Computational substitution rounds for a nanobody against a NOT2/NOT3/NOT5 C-terminal domain

The most distinctive residue of this site was a phenylalanine in a loop, followed directly by asparagine, glycine and serine: a greasy ring beside small and polar neighbours. It belongs to the target, a NOT2/NOT3/NOT5 C-terminal domain-containing protein from Ochrophyta. The binder was a nanobody, a single antibody domain that recognizes its target mainly through three loops, CDR1, CDR2 and CDR3.

Target sequence: MQPPALKTGHLQQFQPETLFYIFYAMPKDVLQAYAAQELYTREWRYHGDLKLWFKRAGPADGIPAQPSNGQQYLYFDINSWEKRLFNGSMNQNVTGGFLTDEDVRVRFVST

Starting binder sequence: QVQLQESGGGLVQAGGSLRLSCAASGNIDSSDIMGWYRQAPGKEREFVAAIISGRGTTYADSVKGRFTISRDNAKNTVYLQMNSLKPEDTAVYYCASLSNGYWGQGTQVTVSS

Predicted starting complex, target first:
């Protein structure tokens, strides 16, 4: 008996905070994998070591693009349960820990 | 140029506690990601804990609830409080400035059963 389907299309309508809740509160659930895939579609990236989600900040986040300071990032702070500005450098030493789309599917059981 | 120096390792019985320190010689940006990794003999290095922008913390599942990372910006030092130690925590522990790619020399932690 399969559980009632929450199709991946329904996740497209969820707020990011709801997707983060599914991801962190439902480990080893198929919905966790679907939430991660939807977050990747929204240009969030999951850092496998830090276990945190990061995204390039942009005008939709209330932060205009400013080339003088390079790229600004947000992360989802699991302690305060809110998006926060990441003030550090986002370089190869950090980005090397981000999972690919396929890694996310494999790691979080997507069947 | 920054150098990281770990201290506080040693031999401890299972169930015991240790506090590791990582002192930076030089100016580490308070917004940097500072972290602890560990490597047991014959195993790959694994993530233990990190502190992000001086306040956000994250932990490997195997240490969550037992280890606490913290940072003293005035002393330019990061700490790892390790409680309820288990033999599987035995490893060389490395402090890292992840954003800058700096690593310490490591400090040995040995947990006897």

Numbering runs sequentially along each chain as shown, not by an antibody scheme. The phenylalanine is target F86. Around it lay the target strand residues K51, L52 and Y75, the loop residues D49 and L50, and the asparagines N91 and N93. In the starting model, binder I33 (CDR1) packed on target L50 and F86, binder I52 (CDR2) on L52, and binder T58 (CDR2) on L50. Binder D61 formed a salt bridge with target K51, and the backbone of binder S99 (CDR3) hydrogen-bonded to target N91.

The structures and the outcomes were both computed: a prediction model's scoring of the interface, not a laboratory measurement, settled every comparison. Each round altered the best design so far, called the baseline.

1. The thing to know about L98V/G101D is that it was predicted to leave the interaction with the target essentially alone. Both replacements lay in CDR3. Binder L98 had only grazed target L50, N91, N93 and V94, and the shorter V98 kept no lasting contact. D101, like G101 before it, stayed at the edge of target N93. Perhaps little changed because neither position had contributed much. The baseline remained the starting design.

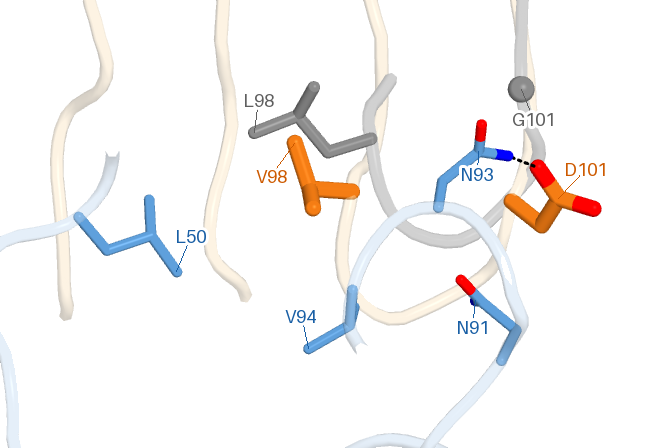
Close-up of L98V/G101D near target L50, N91, N93 and V94, with the old side chains gray, the new ones orange and the target's residues blue. In every panel, a dashed line is a polar contact in that particular model; the text follows the consensus of the predictions, so the two can differ.

2. With I33R/L98N, the predicted hold of the binder on the target loosened greatly. I33, in CDR1, had packed on target L50 and F86; L98, in CDR3, had made only light contacts. Neither new side chain could be placed reliably by the model. A charged arginine is a poor substitute for an apolar side chain resting on leucine and phenylalanine, which may explain part of the loss, though the two replacements were not separated. The baseline was kept.

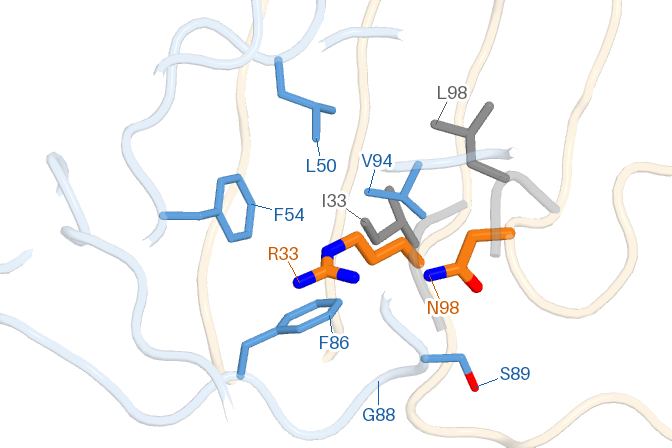
Close-up of I33R/L98N, laid onto the earlier design's pose, with target L50, F54, F86, G88, S89 and V94.

3. The grip of the L98E/S99D variant on the target was predicted to loosen, plainly though not drastically. Both replacements fell in CDR3. L98 had lightly touched target L50 and its neighbours, while the backbone of S99 had hydrogen-bonded to target N91. The model gave no dependable position for E98 or D99. Two added negative charges, one of them near apolar L50, may have been unwelcome, but the share of each is unknown. The baseline was unchanged.

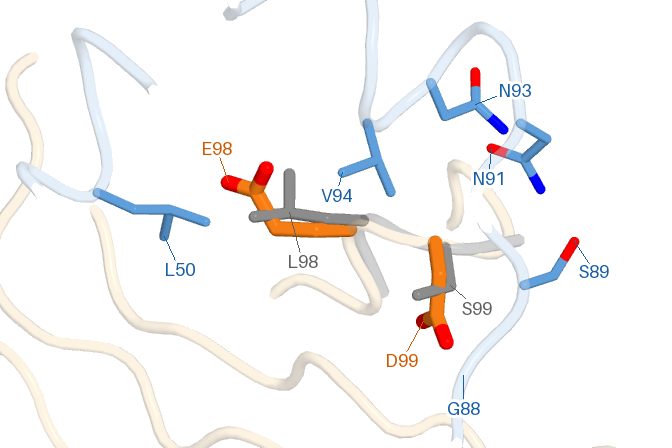
Close-up of L98E/S99D with target L50, G88, S89, N91, N93 and V94.

4. Entry type: variant. Change: I52M/G101Y. Verdict: predicted to be strongly destabilizing for binding. I52, in CDR2, had packed on target L52, and G101, in CDR3, had sat loosely beside target N93. The placement of both new side chains was uncertain. Tyrosine put a large ring where glycine had no side chain at all, which may have disturbed the loop; the contribution of M52 could not be told apart from it. The baseline stayed in place.

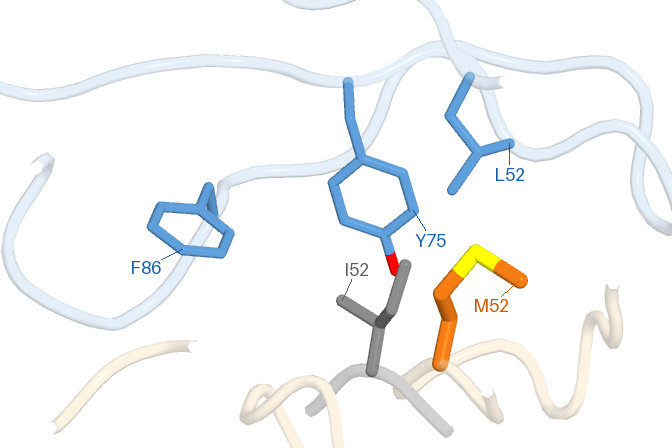
Close-up of I52M with target L52, Y75 and F86.

5. In the L98F variant, recognition of the target was predicted to be improved over the baseline. This single CDR3 replacement turned light contacts into firm ones: F98 packed on target L50 and N93, and its backbone hydrogen-bonded to target N91. Elsewhere, binder I52 now also packed on target Y75, the S97 backbone hydrogen-bonded to target N93, and binder W103 hydrogen-bonded to the same asparagine. The larger, aromatic side chain probably covered L50 better than leucine had. L98F was carried forward.

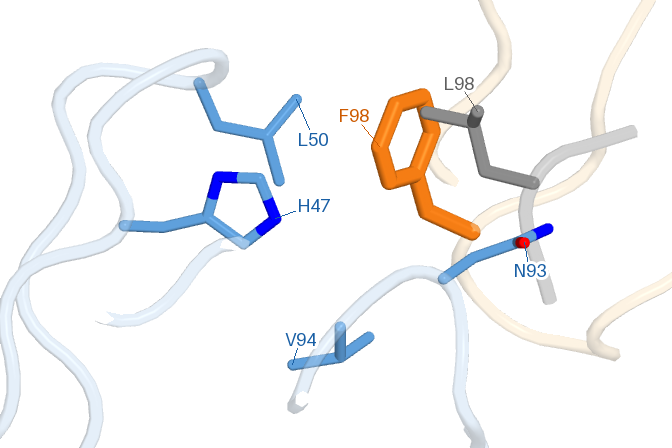
Close-up of L98F with target H47, L50, N93 and V94.

6. The thing to know about R55N/S97L is that it was predicted to weaken the interaction with the target severely. R55, in CDR2, had brushed target N79, and N55 did the same. In CDR3, the S97 backbone had hydrogen-bonded to target N93; L97 kept only a marginal contact there. A salt bridge between binder D61 and target K51 appeared but did not make up the difference. The lost hydrogen bond may have mattered, although this pair alone could not assign the blame. The baseline still carried only L98F.

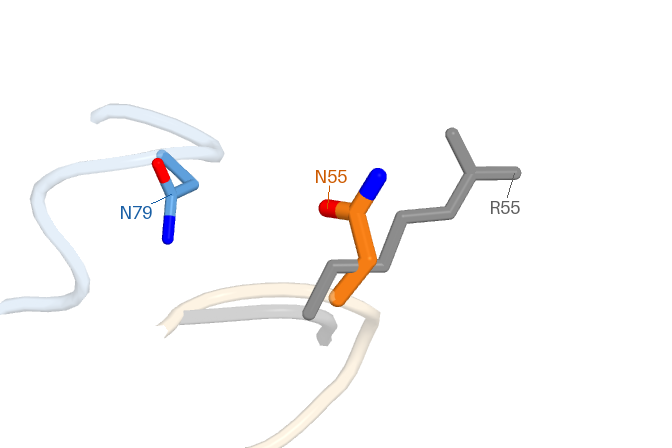
Close-up of R55N with target N79.

7. With T58M/S97P/F98Y/S99D, the predicted hold of the binder on the target loosened greatly. T58 (CDR2) had packed on target L50. The other three sat in CDR3, where the S97 backbone bonded to target N93, F98 packed on L50 and N93, and S99 packed on F86 while its backbone bonded to S89 and N91. None of the four newcomers had a trustworthy placement. A charged D99 beside the apolar ring of F86 may have contributed, but nothing here isolates it. The baseline was retained.

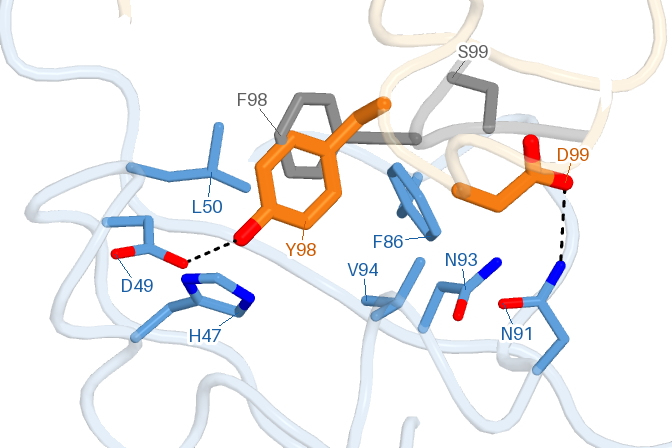
Close-up of F98Y/S99D with target H47, D49, L50, F86, N91, N93 and V94.

8. The grip of the S97L variant on the target was predicted to loosen greatly. This was a single replacement in CDR3, so the effect belongs to it alone. The S97 backbone had hydrogen-bonded to target N93, whereas L97 held no lasting contact with the target. Leucine is bulkier than serine, and that bulk may have shifted the loop enough to break the bond. The result also shows that S97L was enough by itself to cause a large loss like that of round 6. The baseline did not change.

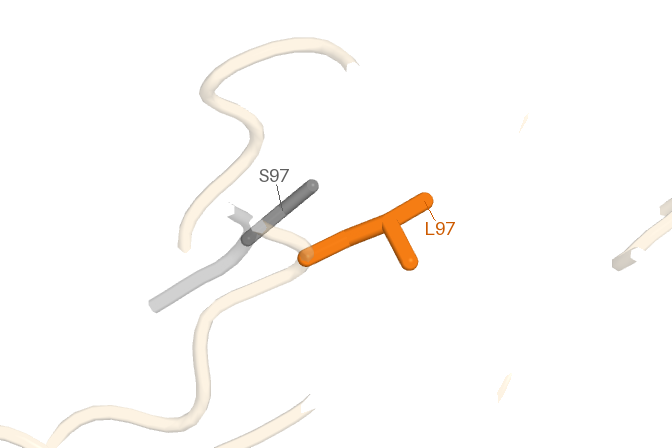
Close-up of S97L, where no target residue is close enough to be drawn.

9. Entry type: variant. Change: R55Y/G56S/F98W/S99M. Verdict: predicted to be strongly destabilizing for binding. In CDR2, R55 and G56 had made only faint contacts with target N79. In CDR3, F98 had packed on L50 and N93, and S99 on F86, with backbone hydrogen bonds from both. The model was unsure of all four new side chains. The two CDR3 replacements were larger than what they displaced and may have crowded a close fit, but the four effects remain entangled. The baseline stood.

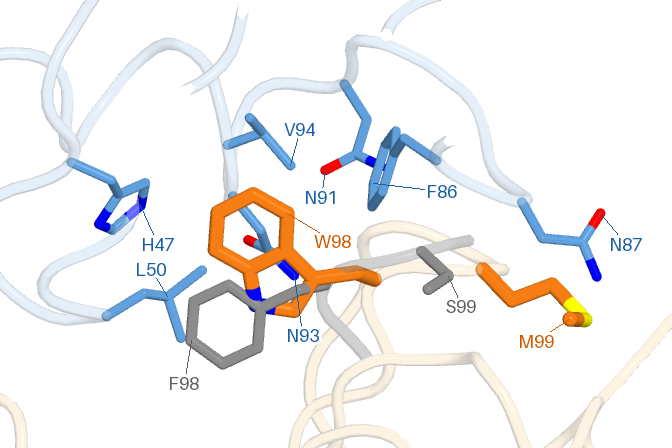
Close-up of F98W/S99M, laid onto the earlier design's pose, with target H47, L50, F86, N87, N91, N93 and V94.

10. In the S97R/F98H variant, recognition of the target was predicted to be far poorer than in the baseline. Both replacements were neighbours in CDR3. S97 had offered its backbone to target N93, and F98 had packed on target L50 and N93 while its backbone bonded to N91. Neither R97 nor H98 settled into a credible position. Histidine is smaller and more polar than phenylalanine, so it may have covered L50 less well; the effect of R97 cannot be subtracted. The baseline was kept.

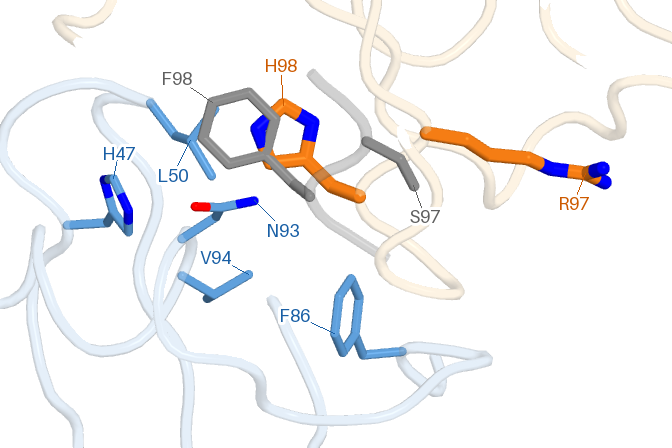
Close-up of S97R/F98H with target H47, L50, F86, N93 and V94.

11. The thing to know about T58R/S97D/N100L/G101N is that it was predicted to weaken the interaction with the target severely. T58, in CDR2, had packed on target L50. In CDR3, the S97 backbone had bonded to target N93, while N100 and G101 had only skimmed N91 and N93. All four replacements were left without a clear position. Since S97L had already failed alone, disturbance at position 97 is a reasonable suspicion, but not a demonstrated cause. The baseline was unaltered.

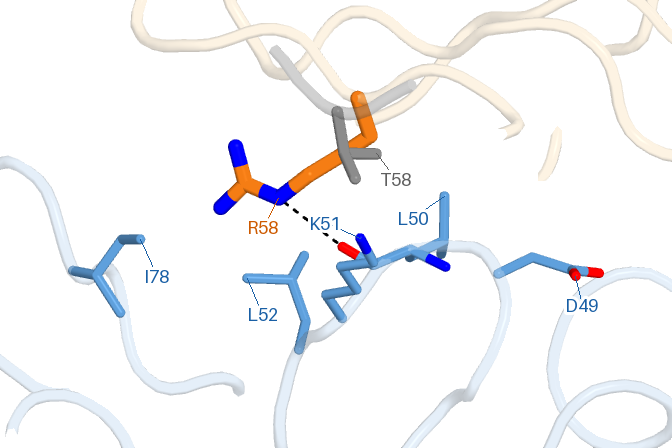
Close-up of T58R with target D49, L50, K51, L52 and I78.

12. With I52L/T58W/F98M/N100S, the predicted hold of the binder on the target loosened greatly. In CDR2, I52 had packed on target L52 and Y75, and T58 on L50. In CDR3, F98 had packed on L50 and N93, and N100 had lightly met N91. The model could not confidently position any of the replacements. Losing the aromatic ring at position 98 may have hurt, yet three other changes came with it. The baseline persisted.

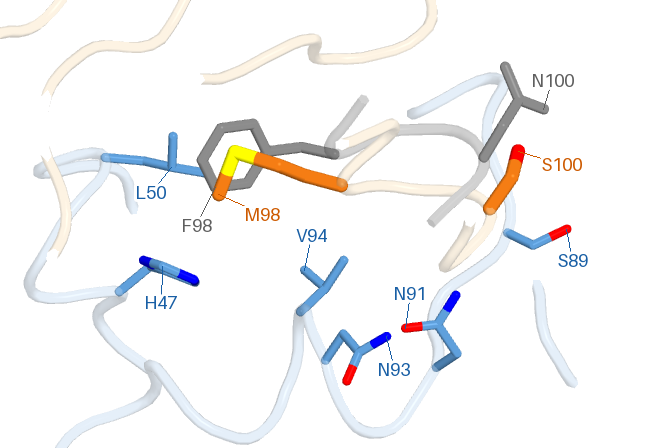
Close-up of F98M/N100S with target H47, L50, S89, N91, N93 and V94.

13. The grip of the T58R/S99W variant on the target was predicted to loosen greatly. T58, in CDR2, had packed on target L50. S99, in CDR3, had packed on F86, with its backbone hydrogen-bonded to target S89 and N91. Both new side chains had doubtful placements. Tryptophan is far larger than serine and may not have fitted in so close a contact, but the pair does not show which replacement did the damage. The baseline was still the L98F design.

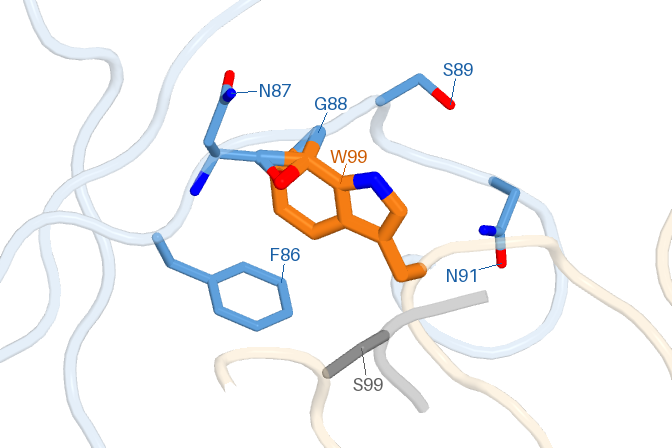
Close-up of S99W with target F86, N87, G88, S89 and N91.

14. Entry type: variant. Change: I33F/S99T. Verdict: predicted to be stabilizing for binding. In CDR1, I33 had packed on target L50 and F86; F33 packed on Y75 and F86 instead. In CDR3, T99 kept the backbone hydrogen bonds to target S89 and N91, and packed on G88 rather than F86. Binder I52 lost its packing on Y75. An aromatic ring at position 33 suits two aromatic target residues, a likely but unisolated reason. Both replacements joined the baseline.

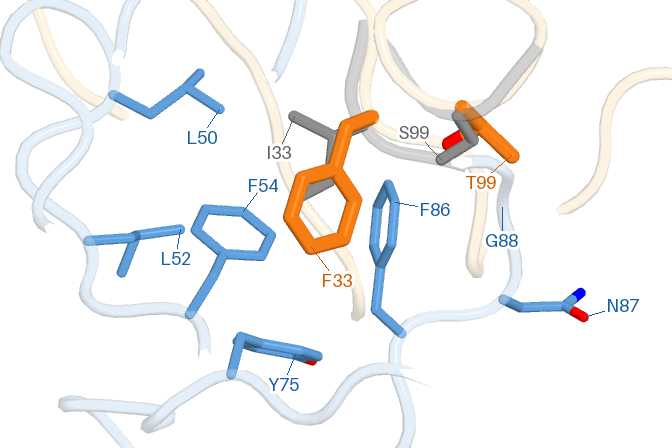
Close-up of I33F/S99T with target L50, L52, F54, Y75, F86, N87 and G88.

15. In the S31I/G54A/G56N/T58R variant, recognition of the target was predicted to be improved over the baseline. In CDR1, S31 gave up a hydrogen bond to target N87, and I31 made no lasting contact. In CDR2, A54 touched nothing, as G54 had, and N56 only grazed D77 and N79. R58 packed on target L50 and K51, and its side chain hydrogen-bonded to the L50 backbone. Binder F33 gained packing on L52, and T99 on F86. The longer, polar reach of R58 is the likeliest source of the gain, though unproven. All four replacements were carried forward.

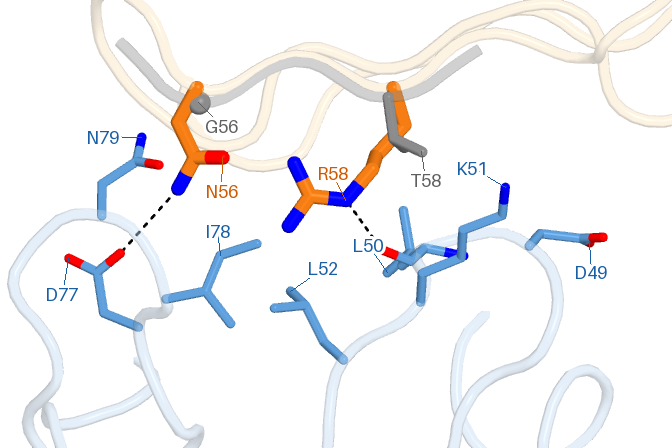
Close-up of G56N/T58R with target D49, L50, K51, L52, D77, I78 and N79.

16. The thing to know about F33L/R58K/N100T/G101H is that it was predicted to weaken the interaction with the target severely. F33, in CDR1, had packed on target L50, L52, Y75 and F86. R58, in CDR2, had held L50 and K51, while N100 and G101, in CDR3, had made passing contacts with the asparagine-containing loop. No replacement had a dependable position. Leucine lacks the aromatic ring that had met four target residues, a plausible part of the loss. The baseline was not replaced.

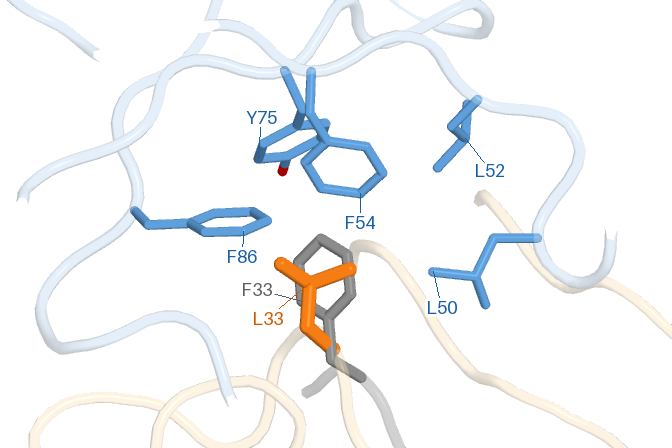
Close-up of F33L with target L50, L52, F54, Y75 and F86.

The best design overall was therefore the one from round 15, predicted to be far better than the start. It carried S31I, I33F, G54A, G56N, T58R, L98F and S99T.

Final binder sequence: QVQLQESGGGLVQAGGSLRLSCAASGNIDSIDFMGWYRQAPGKEREFVAAIISARNTRYADSVKGRFTISRDNAKNTVYLQMNSLKPEDTAVYYCASFTNGYWGQGTQVTVSS

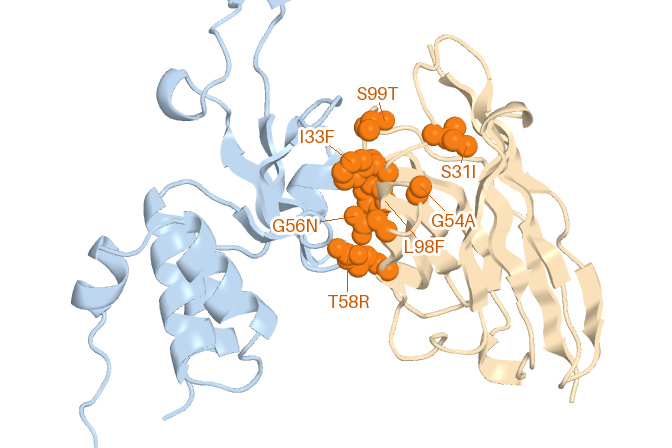
The whole final complex, with the target pale blue, the binder pale orange and the side chains that differ from the start shown as orange spheres.

What this target wants from a binder, as far as the predictions show, is an apolar and aromatic core edged by precise polar contacts. At position 33 they favored phenylalanine, which reached target L50, L52, Y75 and F86; arginine and leucine appeared only in losing combinations. At position 98 they favored phenylalanine on L50 and N93, the one gain here isolated by a single replacement. Valine there made little difference, and every other residue tried, including tyrosine and tryptophan, lost in company with other changes.

Position 97 was best left as serine. Leucine alone was costly, and proline, arginine and aspartate all occurred in losing sets. Position 99 favored a small side chain: threonine belonged to a winning pair, whereas aspartate, methionine and tryptophan did not win. At position 58, arginine gave the richest contacts, yet it also appeared in two losing sets, so its benefit seems to depend on its partners. Isoleucine at position 52 was never bettered by methionine or leucine, though neither was tested alone.

The predictions therefore advise against placing charge against L50 and F86, adding bulk at positions 97 and 99, or changing several contact residues together when the aim is to learn which one matters. Whether any of these designs binds in reality remains unknown.